Student: What is the target?

Tutor: Pyridoxine/pyridoxamine 5'-phosphate oxidase from Alphaproteobacteria, an enzyme of vitamin B6 metabolism. The site spans two helices and neighboring strands and loops.

Student: Here is the target sequence: MNNYQGFNKIELSASDPIDLFCNWFEEAKLKEINDPDAMALATVDRNDAPNIRMVLVKKIDHGLVFFTNKDSQKGSEIALNKNAALCFHWKSIRKQVRFRGPVSMIKAEESDEYFHTRPRGSRIGAIVSKQSSTLKSQQQFADEYKSFEESMQGKEIIRPDYWVGYRLEPVEVEFWLNSEFRLHQRMRFSKINKNWEREFLYP

And the starting nanobody: QVQLVESGGGLVQAGGSLRLSCAASGFTIRGGFLAWYRQAPGKEREWVAAITSRDGTLKYADSVKGRFTISRDNAKNTVYLQMNSLKPEDTAVYYCYVLRGWLYWGQGTQVTVSA

The predicted pose of the binder on its target:
Amino acid sequence: MNNYQGFNKIELSASDPIDLFCNWFEEAKLKEINDPDAMALATVDRNDAPNIRMVLVKKIDHGLVFFTNKDSQKGSEIALNKNAALCFHWKSIRKQVRFRGPVSMIKAEESDEYFHTRPRGSRIGAIVSKQSSTLKSQQQFADEYKSFEESMQGKEIIRPDYWVGYRLEPVEVEFWLNSEFRLHQRMRFSKINKNWEREFLYP
Amino acid sequence: QVQLVESGGGLVQAGGSLRLSCAASGFTIRGGFLAWYRQAPGKEREWVAAITSRDGTLKYADSVKGRFTISRDNAKNTVYLQMNSLKPEDTAVYYCYVLRGWLYWGQGTQVTVSA
Repeated sequence: MNNYQGFNKIELSASDPIDLFCNWFEEAKLKEINDPDAMALATVDRNDAPNIRMVLVKKIDHGLVFFTNKDSQKGSEIALNKNAALCFHWKSIRKQVRFRGPVSMIKAEESDEYFHTRPRGSRIGAIVSKQSSTLKSQQQFADEYKSFEESMQGKEIIRPDYWVGYRLEPVEVEFWLNSEFRLHQRMRFSKINKNWEREFLYP
Repeated sequence: QVQLVESGGGLVQAGGSLRLSCAASGFTIRGGFLAWYRQAPGKEREWVAAITSRDGTLKYADSVKGRFTISRDNAKNTVYLQMNSLKPEDTAVYYCYVLRGWLYWGQGTQVTVSA
């Protein structure tokens, strides 16, 4: 049986890589066992060394939006160097998408809007969590969560100013498609003068 | 003000039917990716049915094909799941999901199918 598979006509006709990404993301939502919205976020620290961790995409528009504590290690790194990358790897459908581009903080109103859509427990967790800080035990976090929840009983949980959204606006997007004999198909879009130019890459 | 609200869940005997509704407010579902997921106690959340954003293609998990039908009414800004020939294994909390810029989740509605 022939296992070879290339990009189809719809994929080859795509002019905006974010639209193609959305098609693949929808496929991933149907077939990926866990967390199709998880993406690796690569940042550059003050010593020009790379750093990486997983975040969740929360909005897809002219870029990809994620939320974090601006005072975390990743937030501090973004403040120093706006250049970042995102990578989705959907193992169940054997596809990858990589984004490269500058990251900027989204408007506070947009962050407020999203924060208030979250369940109350998640909003409490966002306030209590001290990302990148050390923790003596899992019990310490649980105790802090419970204490804060009790202190705020009956009160509105509003977005803390350190919990912010960031948008990566891609200037480069690459699609990777598994193929037989490790002849993986790669298609890269590069933004040139506000237009996308597409090229195929060797495996 | 932005939310998805599911309704129509409840208790039903095996072989029965239910219709779930998911009303969106604060944004339009038109042109979005629309889906239903479910989660039984102690199990992972799993996809049930979807309408693709590009061409409106209807997709179903193998476990529900022929029994469930997803649909939408753009004028009412609502997504539906018609569930027929219900089985005890369909017992779960059902969640509405919409991808329309933001990734929206509903709060869930309980469906319980008794033997």

How should I read the results?

Tutor: Every structure and binding outcome is computed, not measured. Numbering runs sequentially along each chain, without an antibody scheme. Changes are always in the binder, and the baseline is the best design so far.

Student: In the binder's CDR1, F33 lies against target E26, K29 and L30. In CDR3, L103 touches target F25, V57 and K58. Does F33Y/L103M bind worse than the start?

Tutor: No, it's predicted to bind better, and becomes the baseline. M103 keeps leucine's contacts, including a backbone hydrogen bond to target K58, and adds I60, which binder L99 now reaches too. Y33 loses target L30, and binder Y37 loses its bond to target K29. Flexible methionine may fit better, but neither change is isolated.

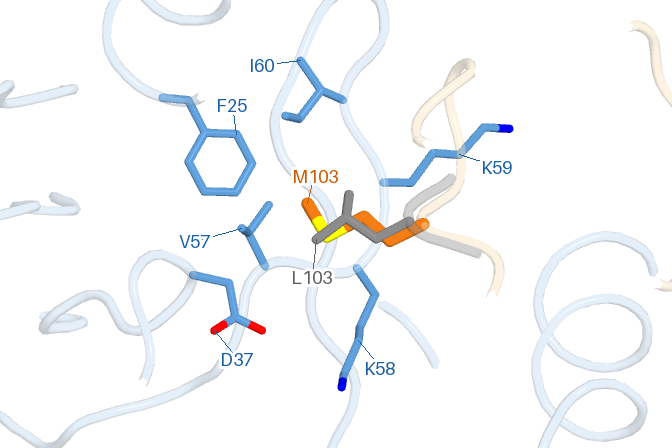
L103M near target F25, V57, K58 and I60, with the old side chain gray, the new one orange and target residues blue. Here and below, any dashes link polar atoms that lie close in one sampled model; the description keeps to bonds found in a majority of the models.

Student: Binder G32 has no steady contact, while G101 forms a backbone hydrogen bond with target I60. Does G32A/G101Y affect binding?

Tutor: It seems to: predicted binding weakens greatly. A32 makes no steady contact either. Y101 keeps the bond and touches target K59, but binder V2 loses target E113, and binder L99 loses I60. Replacing a glycine may strain either loop.

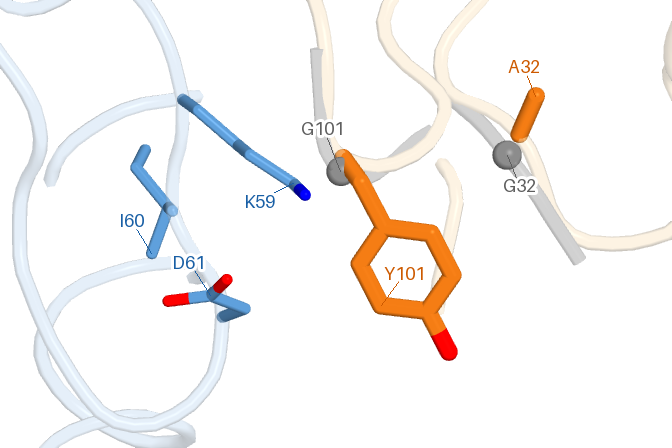
G32A/G101Y, with target K59, I60 and D61.

Student: In CDR3, Y97 touches and hydrogen-bonds to target K29, and L99 rests on target F25 and I60. Would you expect Y97E/L99Y to help?

Tutor: No, it should hinder engagement. E97 forms a salt bridge with target K29, and contacts appear elsewhere, but Y99 loses target F25. An exposed charge pair may not repay the lost packing.

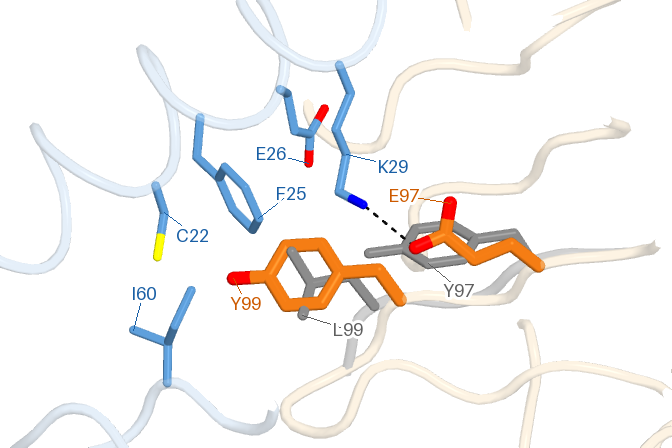
Y97E/L99Y beside target F25, K29 and I60.

Student: Binder M103 sits among target F25, V57, K58 and I60. Is M103F a gain or a loss?

Tutor: A large predicted loss. The complex can't be modelled with confidence, so new contacts are unknown. A rigid ring probably fits poorly where methionine can bend.

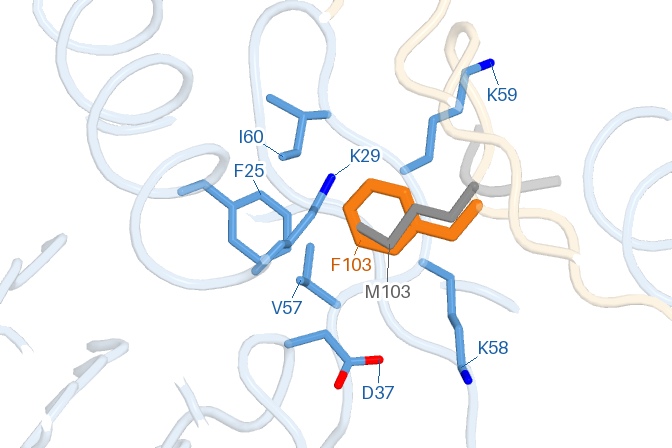
M103F amid target F25, V57, K58 and I60.

Student: R54 in CDR2 touches target I10, and W102 in CDR3 spans target K58, K59, V65, F67, E110 and Y114. Is R54Y/W102Q worse than the baseline?

Tutor: Yes, far worse in the prediction, with no reliable binding arrangement. Losing tryptophan's broad surface is the likelier cause, though R54Y could contribute.

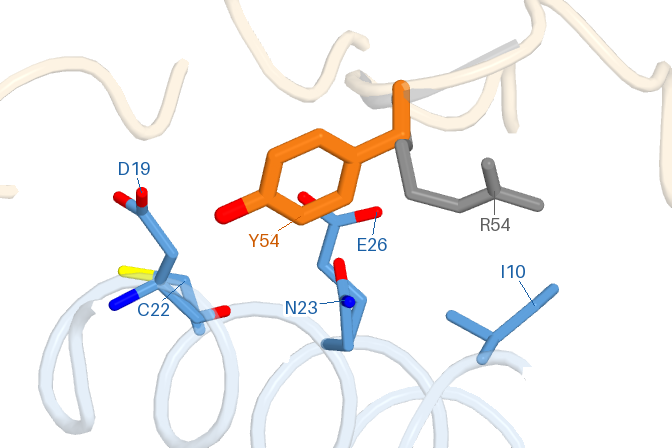
R54Y laid onto the earlier design's pose, near target I10, N23 and E26.

Student: The binder's own K59, in CDR2, touches target L30, and L99 still rests on target F25 and I60. Does K59F/L99W make a difference?

Tutor: It seems to: modelled binding improves, and this becomes the baseline. W99 adds target C22, E26 and K29, F59 keeps L30, and binder Y104 gains target T117. Tryptophan plausibly bridges helix and strand, while phenylalanine offers leucine a nonpolar partner. The credit could belong to either.

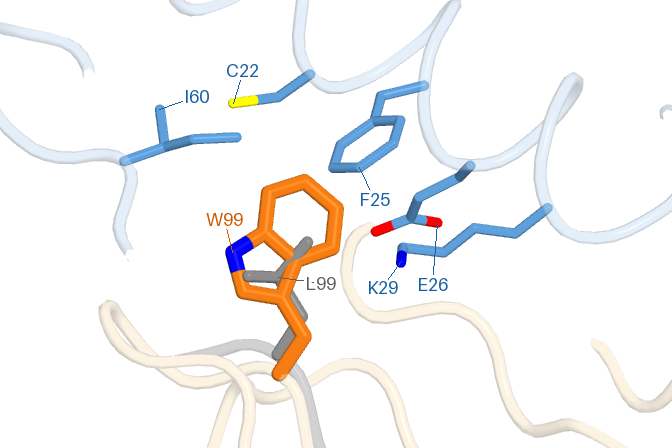
L99W with target C22, F25, E26, K29 and I60.

Student: Binder G32 still lacks a steady contact. Would G32A alone help?

Tutor: Yes, it should help, so it joins the baseline. Contacts don't explain this, since A32 has no steady partner. Alanine may stiffen CDR1 usefully. It also suggests G101Y is the trouble in the earlier pair, although the background differs.

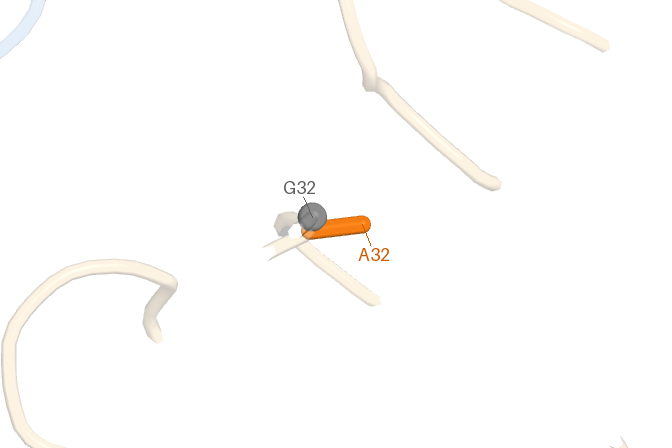
G32A, with no target residue close enough to be drawn.

Student: Binder M103 keeps its contacts, and its backbone now also bonds to target Y114. Is M103Y a gain or a loss?

Tutor: Seemingly a heavy loss, with no dependable model of the complex. Both rings fare badly here, which suggests the space suits an aliphatic side chain.

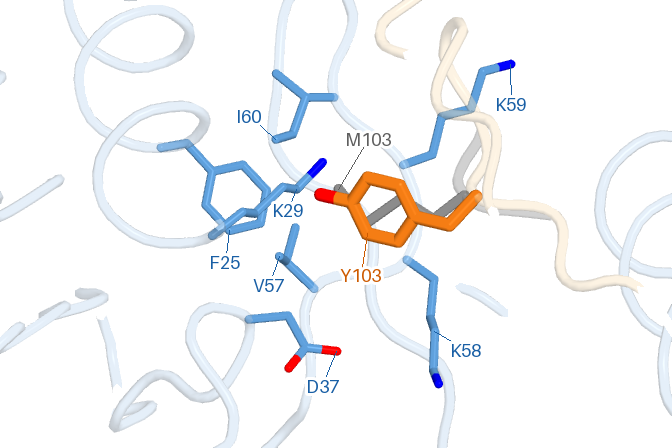
M103Y amid target F25, V57, K58 and I60.

Student: S53 in CDR2 hydrogen-bonds to target E26 through backbone and side chain. Does S53W bind worse than the baseline?

Tutor: Yes, it's predicted to be worse. Yet W53 keeps both bonds and lies against target C22 and E26, while binder Y33 and T52 gain contacts. That doesn't explain the drop, though serine's smallness may matter.

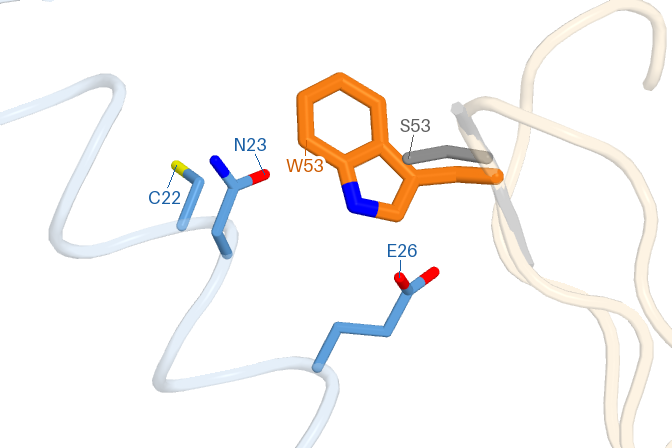
S53W near target C22, N23 and E26.

Student: T52 in CDR2 only grazes target E26 and L30, while binder Y97 holds target K29. Does T52A/Y97H affect binding?

Tutor: It seems to: computed binding weakens. A52 just brushes target E26, H97 has no steady contact, and binder M103 loses target V57. Histidine is probably too short to hold the lysine, though T52A may share the blame.

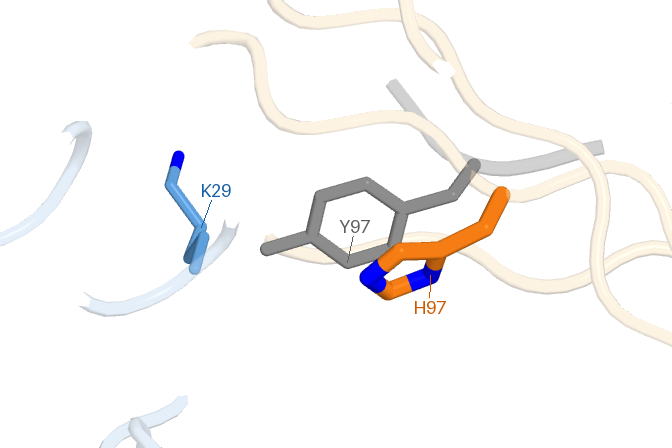
Y97H beside target K29.

Student: Binder W99 covers target C22, F25, E26, K29 and I60. Would you expect W99Y to help?

Tutor: No, it should hinder engagement severely. Y99 merely skims target C22, K29 and I60, and binder Y97 loses its bond to K29. The smaller ring apparently can't cover this patch or support its neighbor.

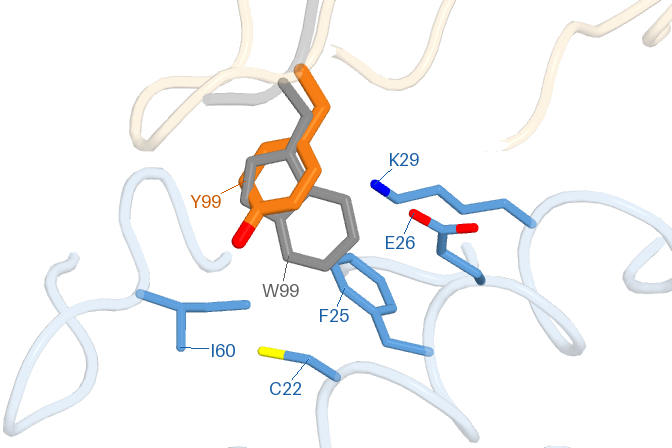
W99Y with target C22, F25, E26, K29 and I60.

Student: Binder Y33 lies against target E26 and K29, and S53 bonds to E26. Is Y33F/S53T a gain or a loss?

Tutor: A large loss, by the prediction. F33 regains target L30, and T53 keeps both bonds while pressing against E26, so contacts offer no explanation. The missing hydroxyl or the extra methyl could be responsible.

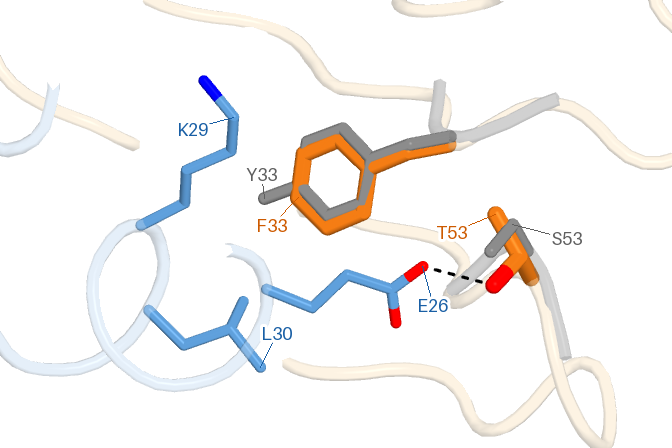
Y33F/S53T near target E26, K29 and L30.

Student: With binder Y33 on target E26 and K29, and W99 spanning helix and strand, is Y33F/W99F worse than the baseline?

Tutor: Yes, worse as modelled. F33 adds target L30, but F99 loses C22 and E26, and binder W102 loses target V65. That fits a need for breadth at 99, without clearing Y33F.

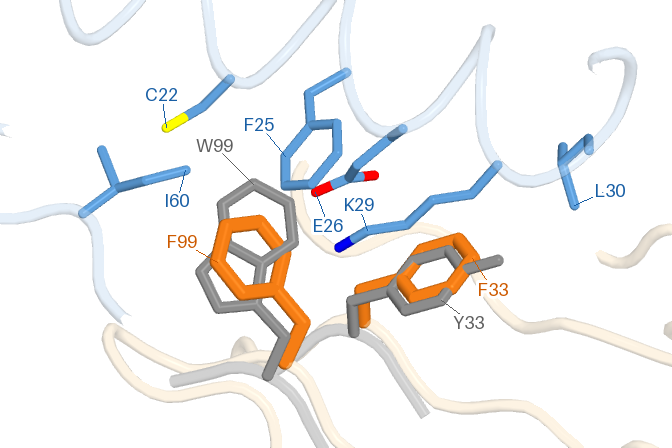
Y33F/W99F with target C22, F25, E26, K29, L30 and I60.

Student: Binder Y97 and W99 both touch target K29, with W99 also covering the patch around F25. Does Y97F/W99K affect binding?

Tutor: It seems to: predicted binding falls sharply, and no trustworthy pose emerges. The pair removes a hydrogen-bonding hydroxyl and a broad ring, and may put a positive charge beside target K29. Any of these could hurt.

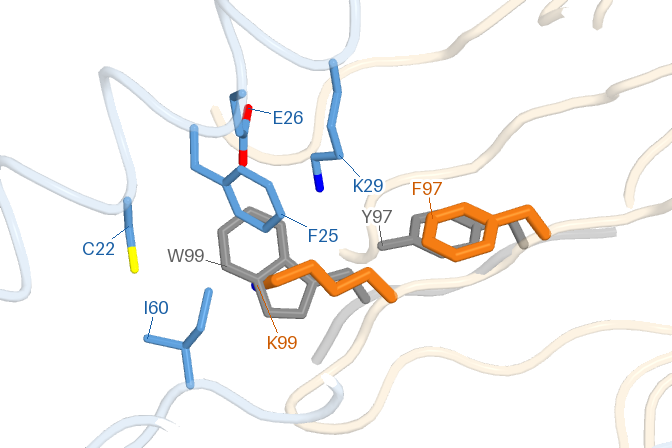
Y97F/W99K near target F25, E26, K29 and I60.

Student: Binder Y33 touches target E26 and K29, and G101 bonds to the backbone of target I60. Would Y33F/G101L help?

Tutor: No, it should hinder engagement. F33 adds target L30, and L101 keeps the bond while touching target K59. Contacts don't account for the loss. The loop may need glycine's backbone freedom, but every variant with Y33F loses too.

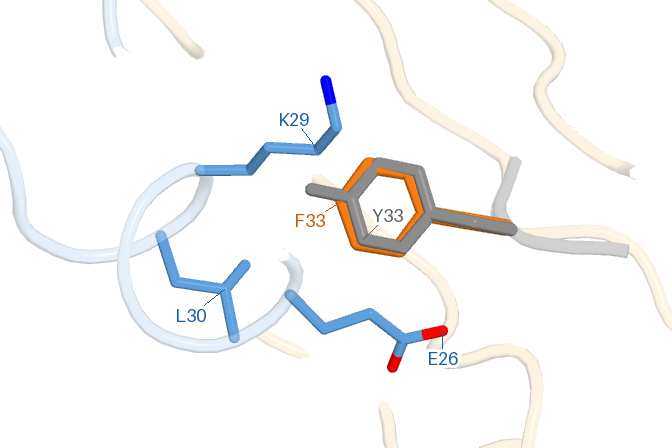
Y33F beside target E26, K29 and L30.

Student: Which design comes out best?

Tutor: The one carrying G32A/F33Y/K59F/L99W/L103M. It's predicted to bind far better than the start, with a confidently modelled interface.

Its sequence is: QVQLVESGGGLVQAGGSLRLSCAASGFTIRGAYLAWYRQAPGKEREWVAAITSRDGTLFYADSVKGRFTISRDNAKNTVYLQMNSLKPEDTAVYYCYVWRGWMYWGQGTQVTVSA

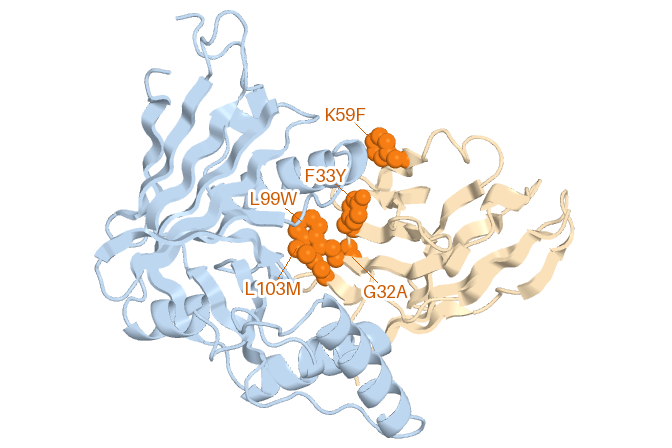
The whole final complex, with the target pale blue, the binder pale orange and side chains that differ from the start as orange spheres.

Student: So what does this target want from a binder?

Tutor: The predictions favor a CDR3 whose backbone, at G101 and M103, pairs with target I60 and K58. They favor broad tryptophans at 99, over target F25 and I60, and at 102, reaching target F67 and Y114. Flexible methionine suits 103, and tyrosine at 97 holds target K29.

Outside CDR3, they favor alanine at 32, tyrosine at 33, a small serine at 53 bonding to target E26, and nonpolar W47 and F59 against target L30. Support for Y33, F59, Y97, G101 and W102 comes only from paired changes.

They argue against rings at 103, smaller residues at 99, and bulk at 53 or 101, even where that bulk adds contacts.